Edits to a minibinder against ribosomal RNA small subunit methyltransferase G

Target sequence: MSRLPLTPAEQAHLRLLERWRKAMNLIGPGPAEPHFEDAARAVGWLEAPEGLWADLGSGAGFPGVALAARFPSLRVWLVEPRARRAAFLEQVAAEAGLGNVTVQRCRSETLNDTFFDGVVSRAYKPPEAFLEDAARLLRPGGIAILMLARQDPPPAPGLEVFHVEHYALEGRPRAAVAYRATDKKAG

Starting binder sequence: MKEIIKRIKEIGISLEEVRAILKSKSGKVFYYMVKFIAQLVLPDDDDEDVDDETVINFYKAIA

Predicted starting complex, target first:
Amino acid sequence: MSRLPLTPAEQAHLRLLERWRKAMNLIGPGPAEPHFEDAARAVGWLEAPEGLWADLGSGAGFPGVALAARFPSLRVWLVEPRARRAAFLEQVAAEAGLGNVTVQRCRSETLNDTFFDGVVSRAYKPPEAFLEDAARLLRPGGIAILMLARQDPPPAPGLEVFHVEHYALEGRPRAAVAYRATDKKAG
Amino acid sequence: MKEIIKRIKEIGISLEEVRAILKSKSGKVFYYMVKFIAQLVLPDDDDEDVDDETVINFYKAIA
């Protein structure tokens, strides 16, 4: 009962990941499926999200591919500075038929201020640094989702926690902490 | 060619496997698979993108 079914796009993502993970070290050793459950739990609670979202430091595509697959009305940027990983993500979007995905080969620092309706990240930067990015990048009312192994959300000027998704991943506690961007002033 | 084959082996596949993978793809999926493999194999620097002309020439070299 702890796993959500994969969409067809996520199934394509899993197939590509399994084929190429040895060549690229896209994920660590062990089964790939928990990464998909982690992503699904982190974003699957969202209610009709809209607009432009970015997965910062997307890497192997978590959670950004799940976000795009589960919410086809979103526009999703997979932001990944490394050329090989960005090319992998382009292949994922093509094979999965994800017309709502753009792969952006850049660092988060080059993205425009106040541009996104949502940002998500797993393990791209320390949590506080991600939240600084989120505060800069989000439009007012935008959503930041931070995926944590620990349950305590860090403080974040300009962002307010409004939801925490608690779940277990292979018996270990995980949390996806959702912040909403307030006015552009930090406090 | 010999250097390309060596680099393909270093990522854990053979030239024959690359050809088989590419023959199973068509259209946009084919193009992005060629680009992905070229990106793994050709640049020494993970900051360097391969452009469309390089992708096409890579495919011609390994086909």

The site on this bacterial enzyme comprised a hydrophobic patch (Trp20, Met24, Ala87, Phe88) bordered by Arg82, Arg84 and Arg105 and by Glu90, Gln91 and Glu95. The 63-residue binder covered it with its third helix, while a following acidic loop faced the arginines. Binding was never measured; all structures and outcomes were computed. Each mutant was compared with the reference, the best design up to that point, and all edits were to the binder.

1. Our model estimated that I13P/F36W/L40Y/E48F greatly diminished binding. Ile13, Phe36 and Leu40 had all rested against target Trp20, the latter two also against Met24, whereas Glu48 had been peripheral. The mutant could not be placed reliably on the target. Larger rings may have crowded the patch, but no single edit could be blamed.

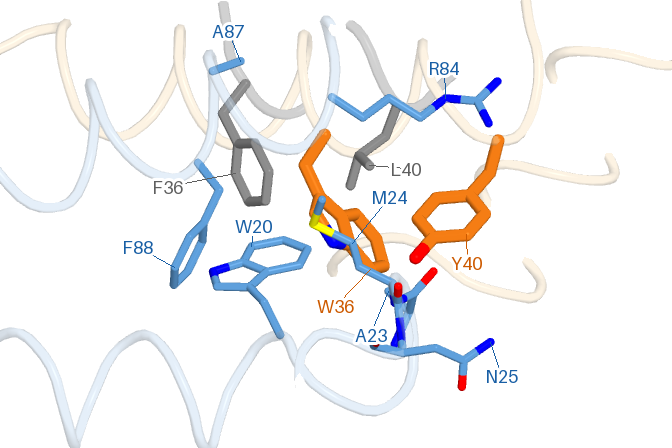
F36W and L40Y, overlaid on the earlier pose near target Trp20, Met24 and Phe88, with old side chains gray, new ones orange and target residues blue. Throughout, dashed lines are the polar contacts of just the one model drawn; some don't hold up in repeat predictions, and the text doesn't count them.

2. Carrying V29E/F36L/D49E/A61K, the binder was predicted to bind more strongly, and it became the reference. Leu36 retained the contacts of phenylalanine with target Trp20, Met24, Ala87 and Phe88 using a smaller side chain. Glu29 added a backbone hydrogen bond with target Gln91, although its charge lay near that of Glu95. Glu49 preserved the salt bridge to target Arg105, and Lys61 lay off the interface. The gain could not be assigned to any one edit.

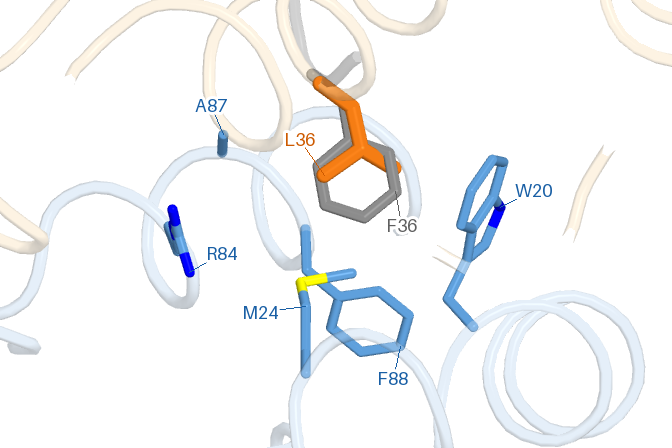
F36L beside target Trp20, Met24, Ala87 and Phe88.

3. Predicted binding under M33E was roughly preserved, and the edit was not kept. Like methionine, Glu33 in the third helix lay against target Trp20 and Gln91. It added hydrogen bonds to both but brought negative charge near target Glu95, effects that may have cancelled.

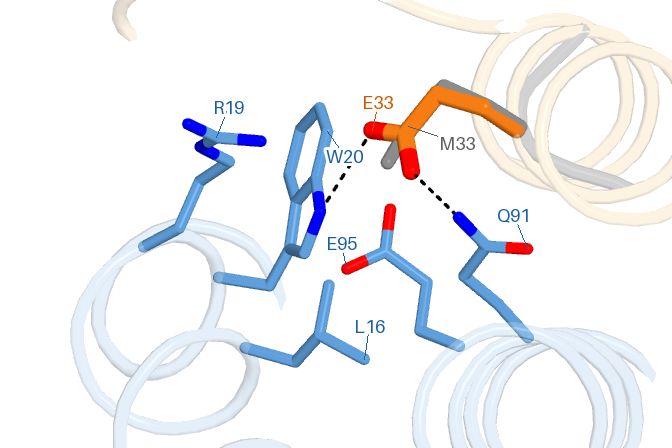
M33E with target Trp20, Gln91 and Glu95.

4. K9R was evaluated next and was modelled to bind about as strongly as the reference, which stood. Neither side chain at this first-helix position engaged the target consistently, and the positive charge was conserved.

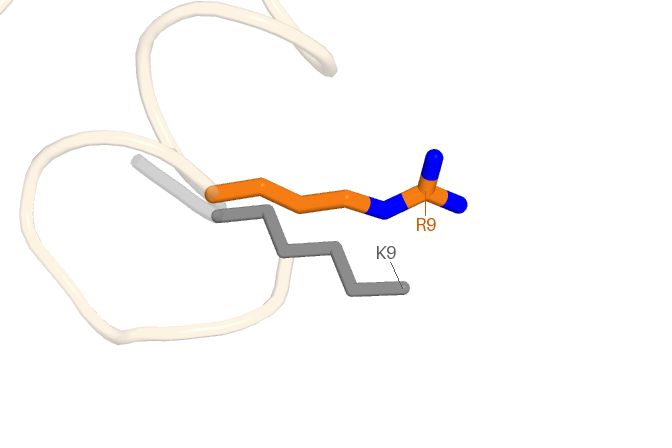
K9R, with no target residue near enough to draw.

5. With E10K/D52E made, recognition of the target was expected to improve, and this mutant became the reference. The positions, in the first and fourth helices, had no lasting target contact before or after, so contacts did not explain the gain. An effect on helix stability or overall charge was possible.

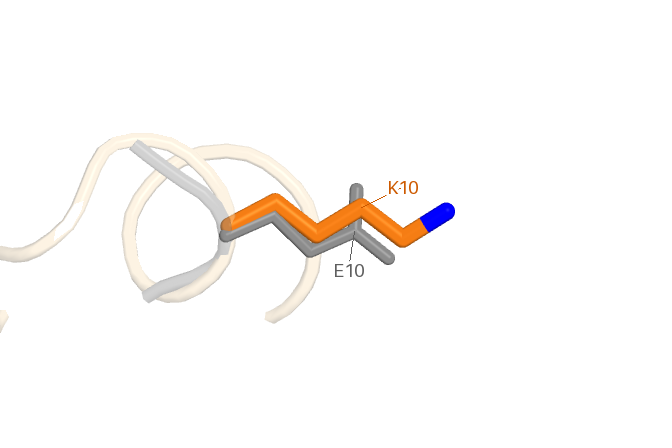
E10K, with no target residue within drawing range.

6. Taken together, L36F/Q39I appeared in the model to disfavor binding strongly. Phe36 met the same hydrophobic target residues as leucine, and Ile39, like glutamine, lay against target Ala83, Arg84 and Ala87. Unchanged partners left the loss unexplained, though a rigid ring or a β-branched residue may have fitted the helix face less well.

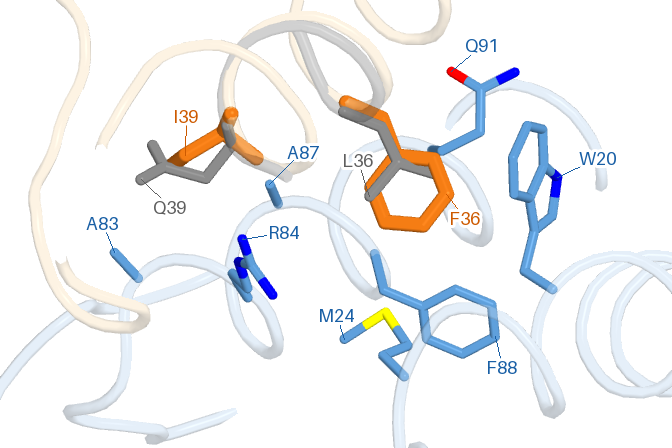
L36F and Q39I with target Trp20, Met24, Ala83, Arg84, Ala87 and Phe88.

7. The model estimated that M33I/L36W sharply weakened binding. Ile33 still touched target Trp20 and Gln91 but lost the backbone hydrogen bond with Gln91. Trp36 extended to that same glutamine, from which binder Glu29 and Tyr32 disengaged. The bulky indole may have displaced the helix, although its effect was not separated from that of Ile33.

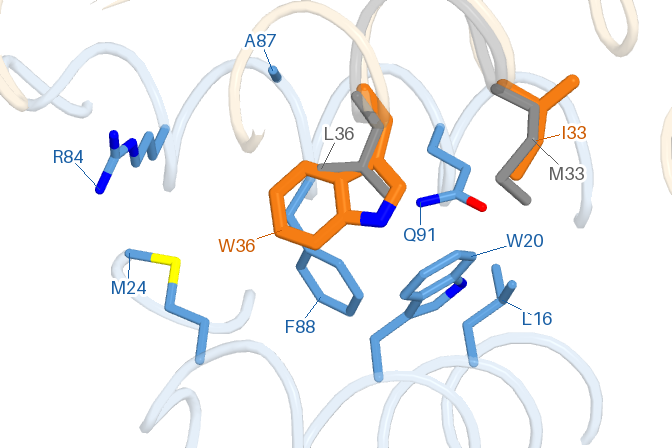
L36W and M33I near target Trp20, Met24, Phe88 and Gln91.

8. Carrying I13M/I21V/K25H/D46H, the binder was predicted to be far weaker than the reference. Met13 stayed on target Trp20, but the shorter Val21 only grazed target Arg19. His25 replaced a salt bridge to target Glu95 with a hydrogen bond, and His46 gave up the salt bridge to target Arg84. Binder Asp44 paired with that arginine instead, apparently without making up for the losses.

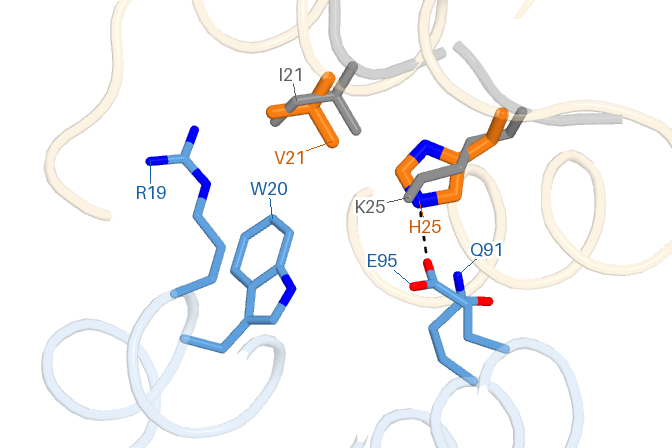
K25H and I21V near target Arg19, Trp20 and Glu95.

9. Computed binding under Q39R/D46N was severely impaired. Arg39 kept the contacts with target Ala83, Arg84 and Ala87, but placed a positive charge beside an arginine. Neutral Asn46 lost its hold on target Arg84, which again paired with binder Asp44. Both edits plausibly made the binder less complementary to this basic edge.

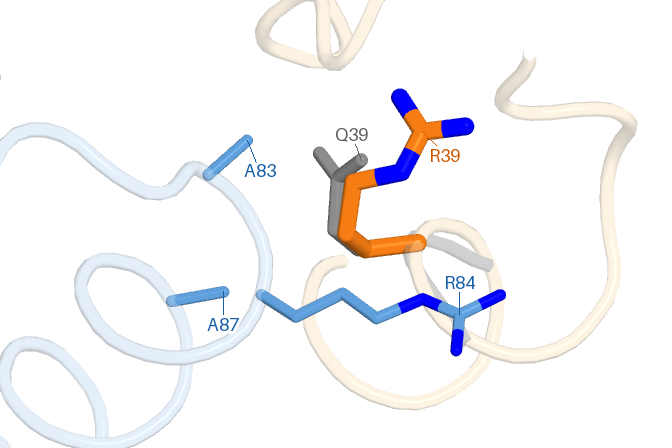
Q39R beside target Ala83, Arg84 and Ala87.

10. On evaluation, E48V was predicted to bind more strongly, and it became the reference. Valine, like glutamate, merely brushed target Ala83. Nearby, binder Asp46 gave up its salt bridge to target Arg84 while gaining contact with Arg82 and a hydrogen bond to the Ala83 backbone; a backbone hydrogen bond between binder Leu40 and target Arg84 also disappeared. Removing one charge from the crowded acidic loop may have let it settle more favorably.

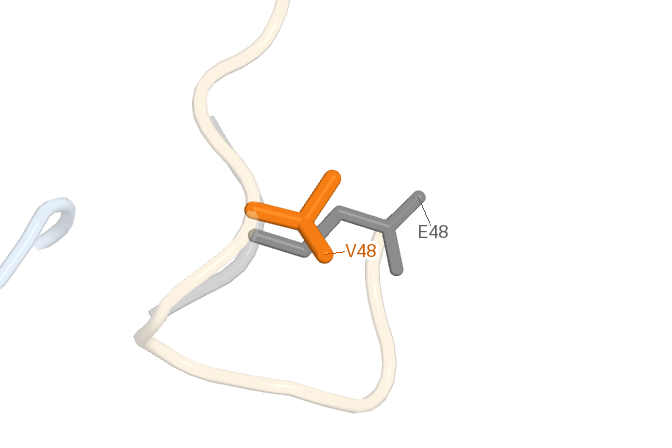
E48V, with no target residue close enough to show.

11. With L40F made, recognition was expected to deteriorate. Leucine, late in the third helix, had bridged target Trp20, Met24 and Arg84. Phenylalanine kept the last two but touched Ala23 in place of Trp20, suggesting that the ring could not occupy the same space.

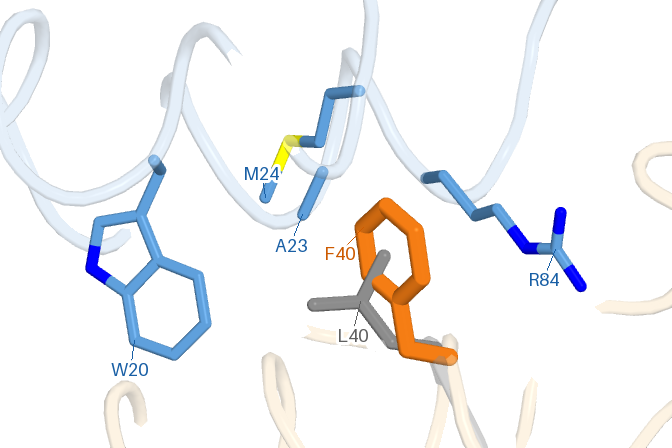
L40F among target Trp20, Ala23, Met24 and Arg84.

12. Taken on its own, L40D appeared to disfavor predicted binding heavily. The model found no dependable binding arrangement. Despite the nearby target Arg84, a short charged side chain was presumably a poor substitute for leucine against the nonpolar Trp20 and Met24.

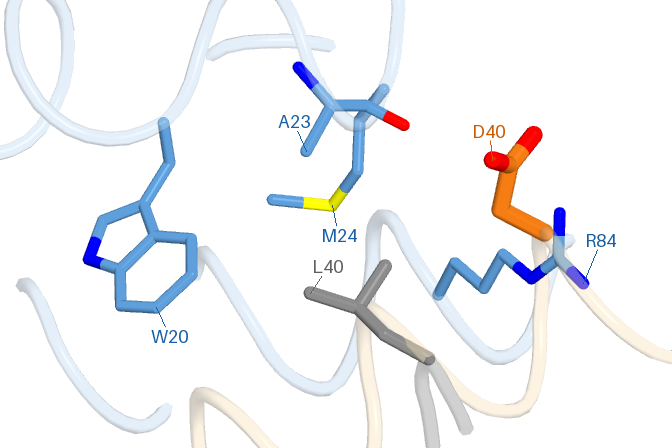
L40D, superimposed on the earlier pose, with target Trp20, Met24 and Arg84.

13. Our model estimated that K25A/L40I greatly reduced binding. Ala25, in the loop before the third helix, could not form the salt bridge to target Glu95, and binder Glu29 lost its hydrogen bond with target Gln91. Ile40 kept target Trp20 and Met24 but no longer reached Arg84. Both ends of the helix thus lost contacts, and either edit may have been responsible.

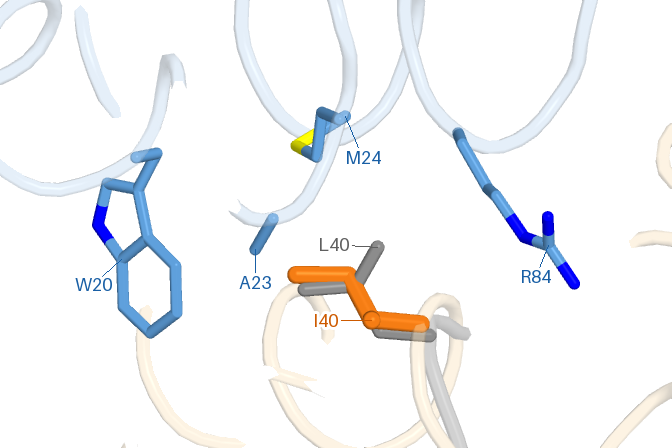
L40I with target Trp20, Met24 and Arg84.

14. Carrying K25R/K28M/Y32L/L36F, the binder was expected to be much weaker. Arg25 maintained the salt bridge to target Glu95, and Met28 lost only marginal contacts. Leu32 scarcely reached target Glu90 and Gln91, on which the tyrosine had rested. Phe36 kept its partners, but this was the second poor mutant to restore it, which hinted at a preference for leucine without establishing one.

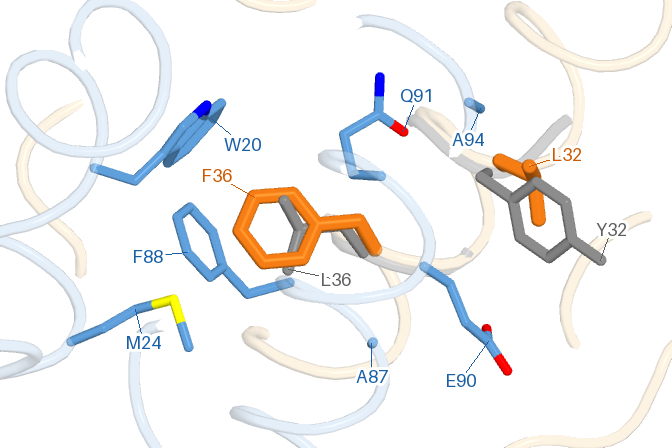
L36F and Y32L near target Trp20, Phe88, Glu90 and Gln91.

15. Modelled binding under I13H/E29S/Y32A/Q39L was strongly impaired. His13 gained a hydrogen bond to the backbone of target Arg19, and Ser29 hydrogen-bonded to target Gln91 and Glu95 but no longer packed against Ala94. Ala32 lost target Glu90, and Leu39 lost target Ala87 while adding a backbone hydrogen bond with Arg84. The new polar contacts apparently did not offset reduced packing and the loosening of binder Asp46.

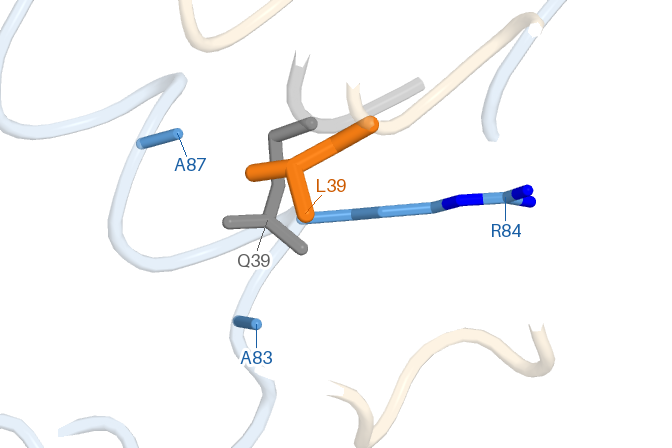
Q39L beside target Ala83, Arg84 and Ala87.

16. L40V/E49N was evaluated and predicted to bind more weakly than the reference. The smaller Val40 kept target Met24 and formed a backbone hydrogen bond with Arg84, but lost Trp20. Asn49 removed a like-charge approach to target Glu90, yet reduced the salt bridge with Arg105 to a hydrogen bond. Either loss could have accounted for the decline.

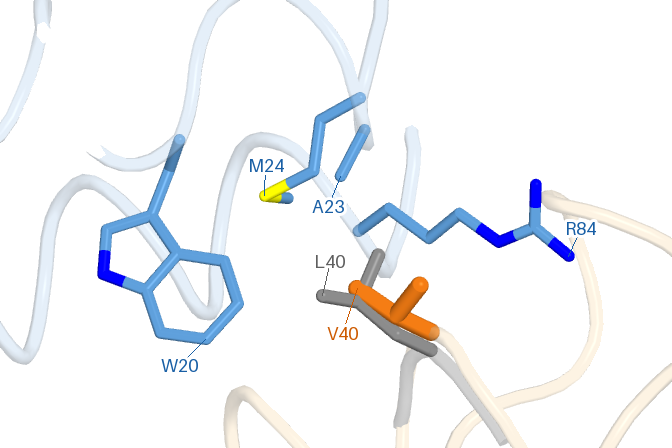
L40V with target Trp20, Met24 and Arg84.

17. With I21V/K25N made, recognition was expected to deteriorate markedly. Val21, in the second helix, still touched target Arg19. Asn25 traded the salt bridge to target Glu95 for a hydrogen bond to Gln91, and binder Glu29 lost its own bond to that glutamine. The missing positive charge was a plausible cause, although it was not tested alone.

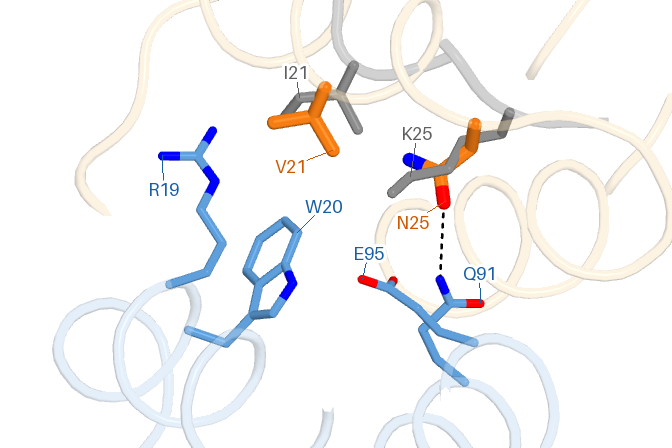
K25N and I21V near target Arg19, Gln91 and Glu95.

The best design was mutant 10, which carried E10K/V29E/F36L/E48V/D49E/D52E/A61K, accumulated from mutants 2, 5 and 10. It had a confidently modelled interface and was predicted to bind far better than the starting design.

Final binder sequence: MKEIIKRIKKIGISLEEVRAILKSKSGKEFYYMVKLIAQLVLPDDDDVEVDEETVINFYKKIA

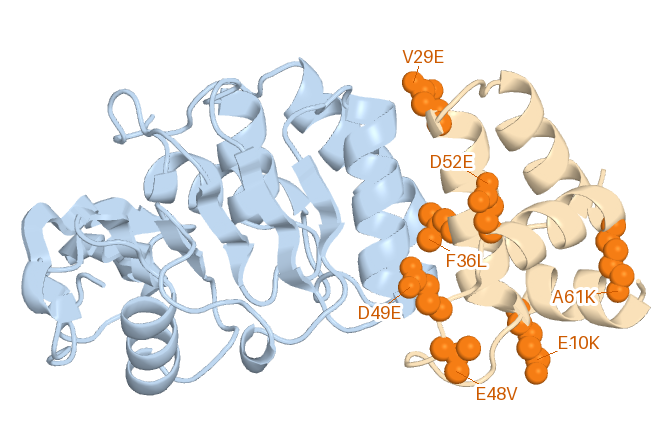
The final complex, with the target pale blue, the binder pale orange and side chains differing from the start as orange spheres.

Overall, the predictions favored medium-sized nonpolar side chains over target Trp20 and Met24, supplied by binder Leu36 and Leu40 alongside Met33 and Ile37. Evidence was clearest at position 40, where phenylalanine and aspartate each lowered predicted binding alone. Aromatic residues at 36 and β-branched residues at 40 also fared poorly, though only in combinations. Position 33 tolerated glutamate.

Around this core, the predictions favored a positive residue at binder position 25 for target Glu95, and acidic residues at 46 and 49 for the target's Arg82–Arg84 segment and Arg105. They also favored retaining binder Tyr32 against target Glu90 and Gln91, and binder Gln39 against target Ala83, Arg84 and Ala87. These preferences rested on combined edits. Negative charge was not useful throughout the loop, since valine outperformed glutamate at 48. The changes to avoid, according to the model, were added bulk at 36 or 40, charge at 40, and neutralizing the binder residues that met the target's charged rim.